A binder for this site on 7,8-dihydroneopterin aldolase from a Caldisericota bacterium had to cover exposed hydrophobic side chains while accommodating the charges around them. A target helix mixed isoleucine and leucine with lysine and glutamate, and a nearby proline-rich loop carried further acidic groups. All structures and binding effects described here were computed, not measured.

Target sequence: MKVFLKGMEFFAYHGVNKEEKILGQRFKVDVEFYVDEVKGDNIDNTVSYSYVYKLVREIVEGKNFNLMESLAKEIGNAILAIDKVKEVLVKVIKVSPPIDGILEEAGVEYRKKK

Starting 65-residue minibinder: MPRRVRAEELPRNARRAVRRVARELGVRVSSSTIILAVEGDSQYLAVRGRTASGRTRQRLFEVKR

Initially, binder Tyr44 rested against target Lys18, Glu19, Ile22 and Leu23, and binder Glu39 formed a salt bridge with that lysine. Each mutant was compared with the parent sequence, the best design up to that point, and its mutations were discarded unless stated otherwise. All mutations were in the binder.

The interaction between the target and the Ala37Trp + Arg59Tyr mutant was predicted to suffer severely. In the first strand, Ala37 had grazed target Ile22 and Leu23, while Arg59 in the third had hydrogen-bonded to the backbone of target Gly101. The mutant could not be placed reliably, and either crowding or loss of the arginine might have been responsible.

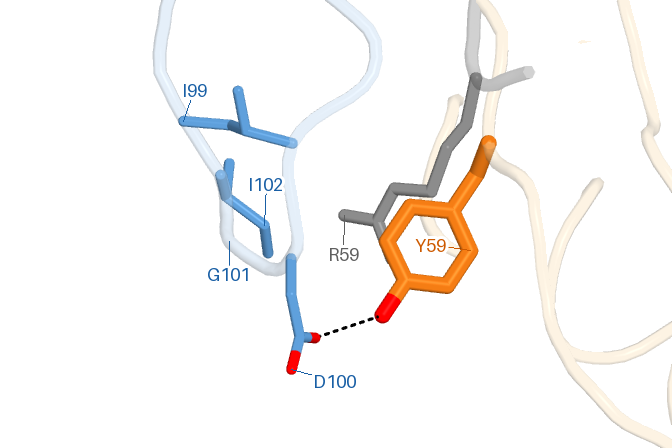
Arg59Tyr near target Ile99 to Ile102, with the old side chain gray, the new one orange and target residues blue. In every panel, a dashed line is a polar contact in that particular model; a bond that most other predictions lack is treated as absent in the text.

Owing to Pro2Trp + Glu24Ser + Arg55Tyr, the modelled complex weakened. Loop residue Pro2 had lain against target Leu23, helical Glu24 near the like charge of target Asp100, and third-strand Arg55 in a salt bridge with target Glu104. No dependable pose emerged; any relief of repulsion was perhaps outweighed by the other changes.

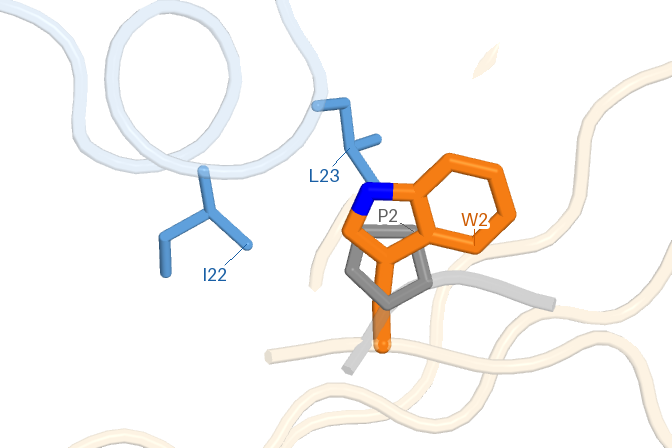
Pro2Trp beside target Ile22 and Leu23.

For Arg59Phe + Phe61His, the finding was that predicted binding deteriorated sharply. Phenylalanine could not supply arginine's side-chain hydrogen bonds, a plausible cost beside target Gly101. However, Phe61, in the same strand and only brushing target Glu19, had also changed, and the binding mode was unresolved.

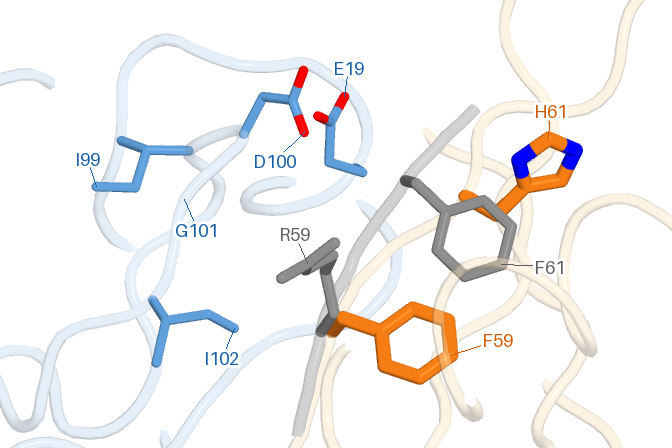
Arg59Phe + Phe61His overlaid on the earlier pose, with target Glu19 and Ile99 to Ile102.

With Glu24Pro, the complex was expected to form less readily. The mutation removed a negative charge near target Asp100, yet left no well-defined pose. Proline lacks a backbone amide hydrogen and may have distorted the binder's helix.

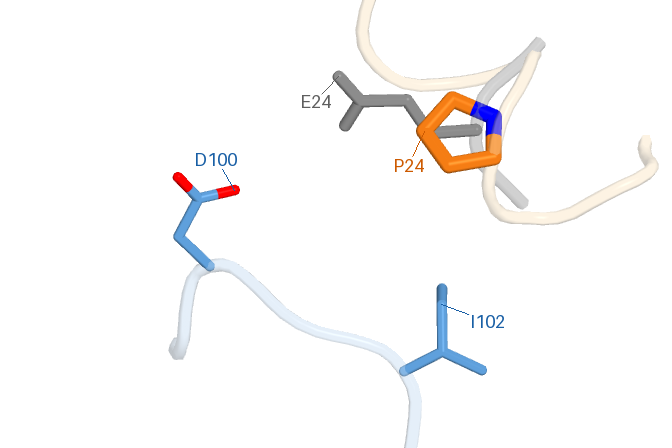
Glu24Pro overlaid on the earlier pose, with target Asp100 and Ile102.

Once the binder acquired Ala37Leu + Tyr44Met, the computed complex was much less stable. Flexible methionine replaced the second-strand ring that had covered target Ile22, Leu23 and their charged neighbors, while leucine added bulk close by. Either could have disturbed this patch, and the mutant's position was uncertain.

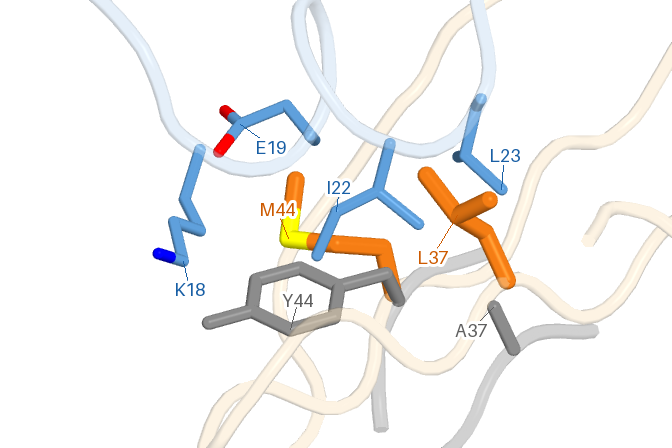
Tyr44Met + Ala37Leu overlaid on the earlier pose, with target Lys18, Glu19, Ile22 and Leu23.

The predicted interaction of the Val29Ala + Leu60Val + Phe61Leu mutant suffered heavily. Val29, in a loop, had made no lasting target contact, but third-strand Leu60 had nestled against target Glu19 and Leu23. Shorter valine may have fallen short of them, although three simultaneous reductions in size and an unreliable pose left the cause open.

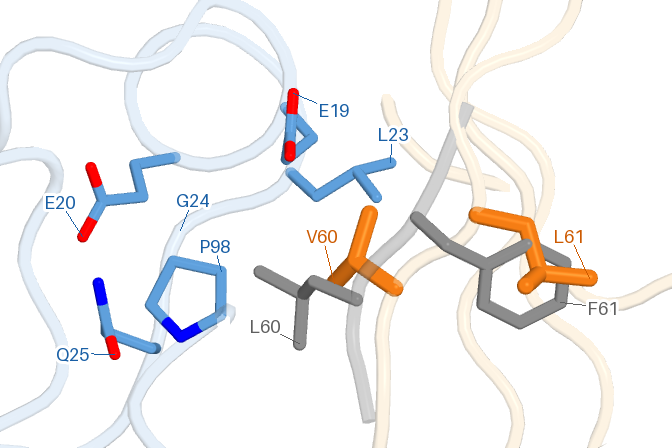
Leu60Val + Phe61Leu overlaid on the earlier pose, with target Glu19, Glu20, Leu23, Gly24, Gln25 and Pro98.

Following Leu45Phe, the modelled complex stayed about as strong as before. Both side chains at this second-strand position only skimmed target Leu23, so the ring apparently added little useful surface.

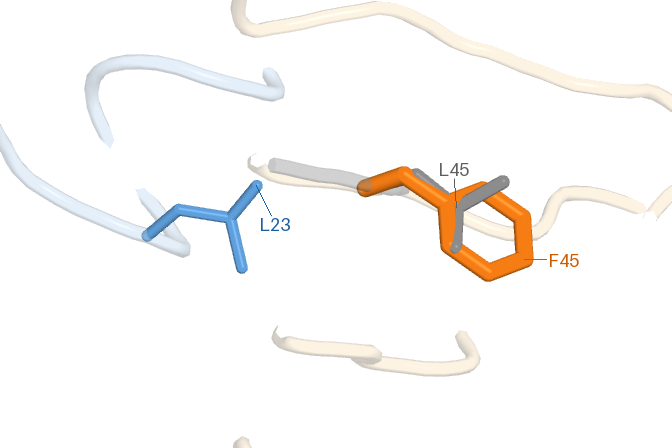
Leu45Phe beside target Leu23.

The result for Glu24Val + Arg59Val was a steep decline in predicted binding, with no credible pose. Valine is a poor helix former at position 24 and offered no side-chain donor for target Gly101 at position 59. As in the earlier Arg59 mutants, a companion mutation obscured the arginine's own contribution.

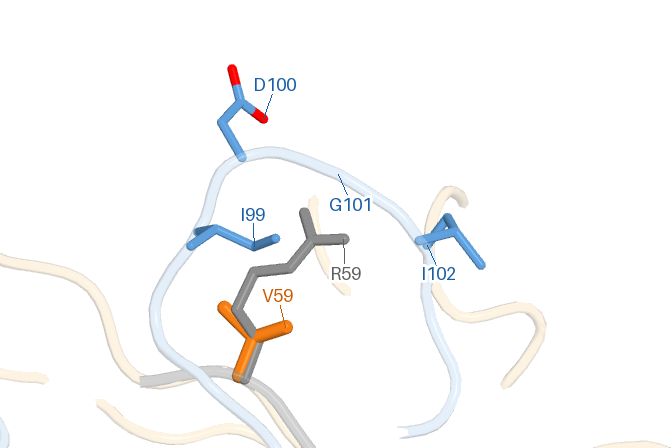
Arg59Val overlaid on the earlier pose, with target Ile99 to Ile102.

With Gln58Gly, the complex was expected to form far more readily. Glutamine in the third strand had leaned on target Ser96, whereas glycine made a backbone-to-backbone hydrogen bond with target Val95. Binder Arg20 and Arg59 both gained salt bridges to target Asp100, and Arg59 also bonded to the backbone of target Ile99. Removing the side chain probably let the strand approach the loop more closely. This mutant became the parent sequence.

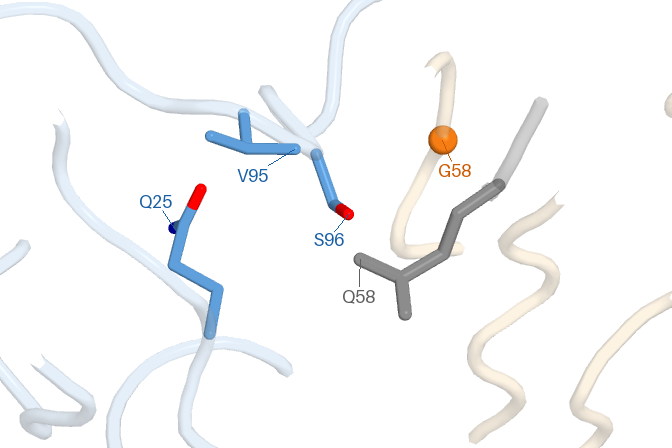
Gln58Gly with target Gln25, Val95 and Ser96.

When the binder acquired Ala37Arg, the computed complex was far less stable and had no settled geometry. Alanine had scarcely met target Ile22 and Leu23. This single mutation suggested that a long, charged side chain fitted poorly there, and the earlier tryptophan and leucine mutants were consistent with limited room.

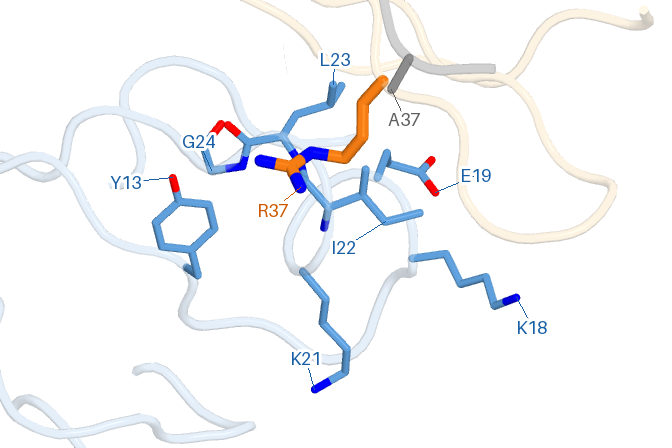
Ala37Arg overlaid on the earlier pose, with target Tyr13, Lys18, Glu19 and Lys21 to Gly24.

The target's interaction with the Arg4Glu + Arg48Lys + Phe61Leu mutant was predicted to suffer greatly. Loop residue Arg4 had lacked a persistent contact, and Phe61 had been peripheral. Second-strand Arg48 had pressed against target Arg26, a like-charge pairing that lysine would not relieve. The mutant's pose was indeterminate, and these contacts did not explain so large a loss.

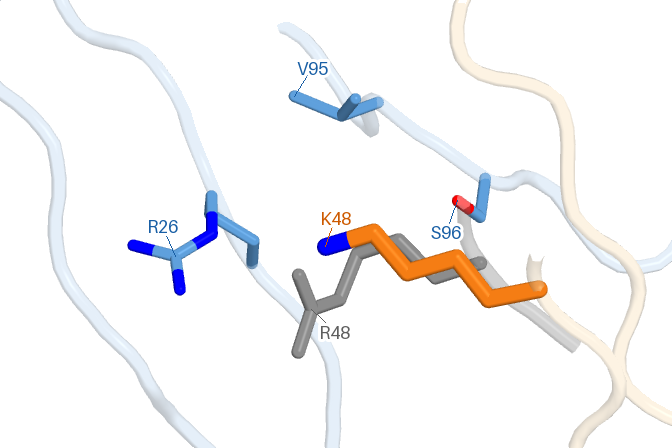
Arg48Lys with target Arg26, Val95 and Ser96.

Owing to Ala37Phe + Leu45Phe + Gly58Glu, the modelled complex weakened greatly. Phe37 packed against target Ile22, and Phe45 still only grazed target Leu23. Glu58 contacted target Gln25 and Ser96 and bonded to the backbone of Arg26, in place of glycine's bond to Val95. The binder shifted, gaining contacts through Ala46 and Arg48 but losing the salt bridge from Arg20 to target Asp100. Since Leu45Phe alone had been neutral, added bulk at 37 or 58 was the likelier cause.

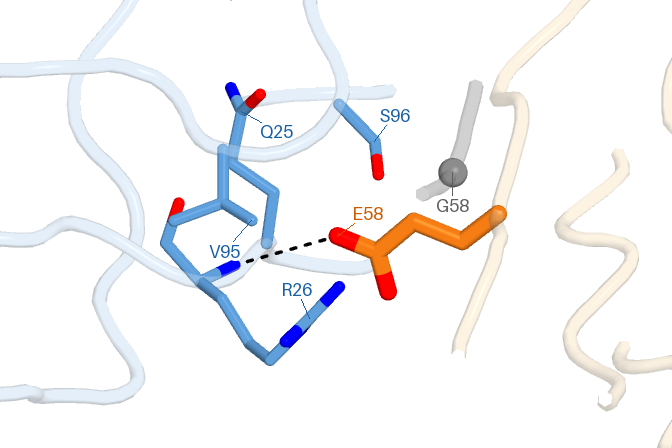
Gly58Glu with target Gln25, Arg26, Val95 and Ser96.

For Glu39Asp + Leu60Phe + Glu62Gln, predicted binding deteriorated markedly, and no trustworthy pose remained. In the parent sequence, Leu60 fitted among target Glu19, Glu20, Leu23, Gln25, Ser96 and Pro98 and shared a backbone hydrogen bond with Ser96. Phenylalanine may have overfilled this space, or shorter Asp39 in the first strand may have missed target Lys18. Neutralizing third-strand Glu62 near target Glu19 did not compensate.

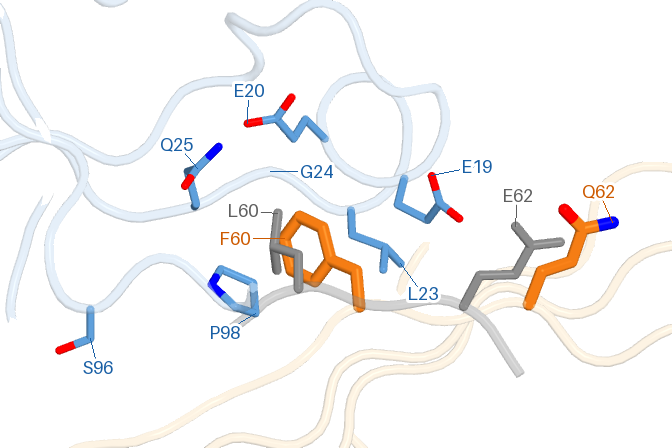
Leu60Phe + Glu62Gln with target Glu19, Glu20, Leu23, Gly24, Gln25, Ser96 and Pro98.

With Arg48Gln, the complex was expected to form about as readily as before. Glutamine removed the like charge beside target Arg26 but touched it, Val95 and Ser96 only lightly. Binder Pro2 and Leu60 lost packing with target Ile22 and Pro98, respectively, which may have offset any electrostatic gain.

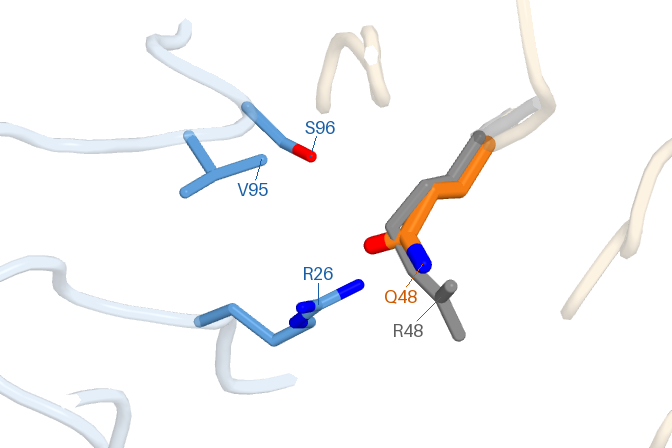
Arg48Gln with target Arg26, Val95 and Ser96.

Once the binder acquired Arg4Glu + Arg48Leu + Arg55Lys, the computed complex was more stable. Glu4 stayed clear of the target, and Leu48 made only glancing contact with target Arg26, Val95 and Ser96. Lys55 paired with target Glu104, whereas Arg55 in this parent had paired with Glu105; Leu60 lost contact with target Pro98. Given the neutral glutamine result, removing the charge at 48 seemed insufficient to explain the gain, which could not be assigned to one mutation. All three entered the parent sequence.

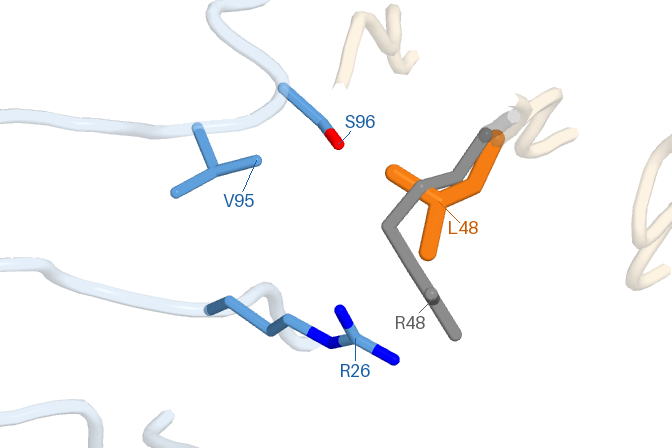
Arg48Leu with target Arg26, Val95 and Ser96.

The predicted interaction of the Glu24Asp + Ile35Thr mutant benefited. Asp24 remained near the like charge of target Asp100 but now packed against target Ile102. First-strand Thr35, like isoleucine, hardly reached target Leu23, while binder Arg59 gained packing with target Ile99 and Asp100. A closer fit to the loop may have helped, though neither mutation was tested alone. Both were retained.

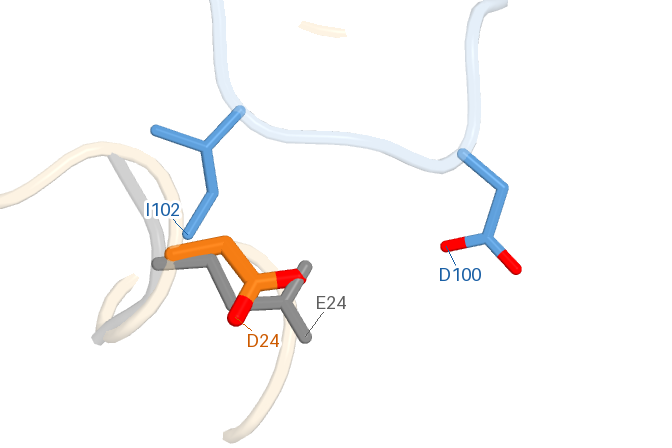
Glu24Asp with target Asp100 and Ile102.

The best design carried Arg4Glu + Glu24Asp + Ile35Thr + Arg48Leu + Arg55Lys + Gln58Gly. It had a confidently modelled interface and was predicted to bind far better than the starting design.

Final sequence: MPREVRAEELPRNARRAVRRVARDLGVRVSSSTITLAVEGDSQYLAVLGRTASGKTRGRLFEVKR

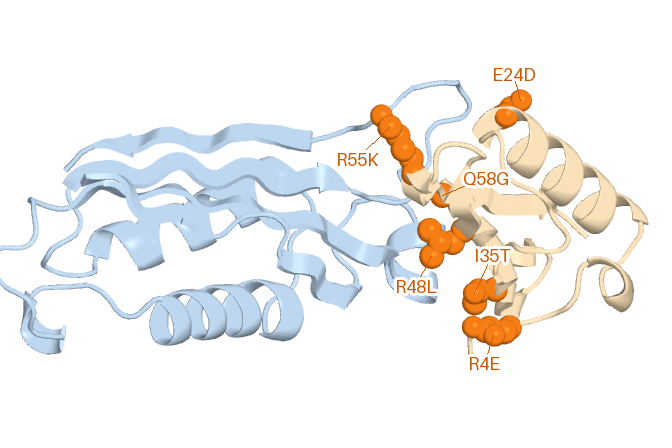
The final complex, with the target pale blue, the binder pale orange and side chains that differ from the start shown as orange spheres.

Overall, the predictions favored a binder strand lying close against the target loop. Glycine at binder position 58, the clearest individual gain, and Leu60 made backbone hydrogen bonds to target Val95 and Ser96. Binder Arg20 and Arg59 supplied positive charge for target Asp100, with Arg59 also bonding to the backbones of Ile99 and Gly101. On the target helix, the favored arrangement was an aromatic ring at binder position 44 and a medium-sized aliphatic side chain at 60 around Leu23, with Pro2 alongside and Glu39 reaching target Lys18.

The predictions disfavored larger side chains at binder positions 37 and 58, proline at helical position 24, and replacement of Tyr44, Arg59, Leu60 or Phe61, although the evidence for those four came only from combined mutations. Removing a like-charge contact was not enough to improve predicted binding, and the best design kept binder Asp24 near target Asp100 and binder Glu62 near target Glu19.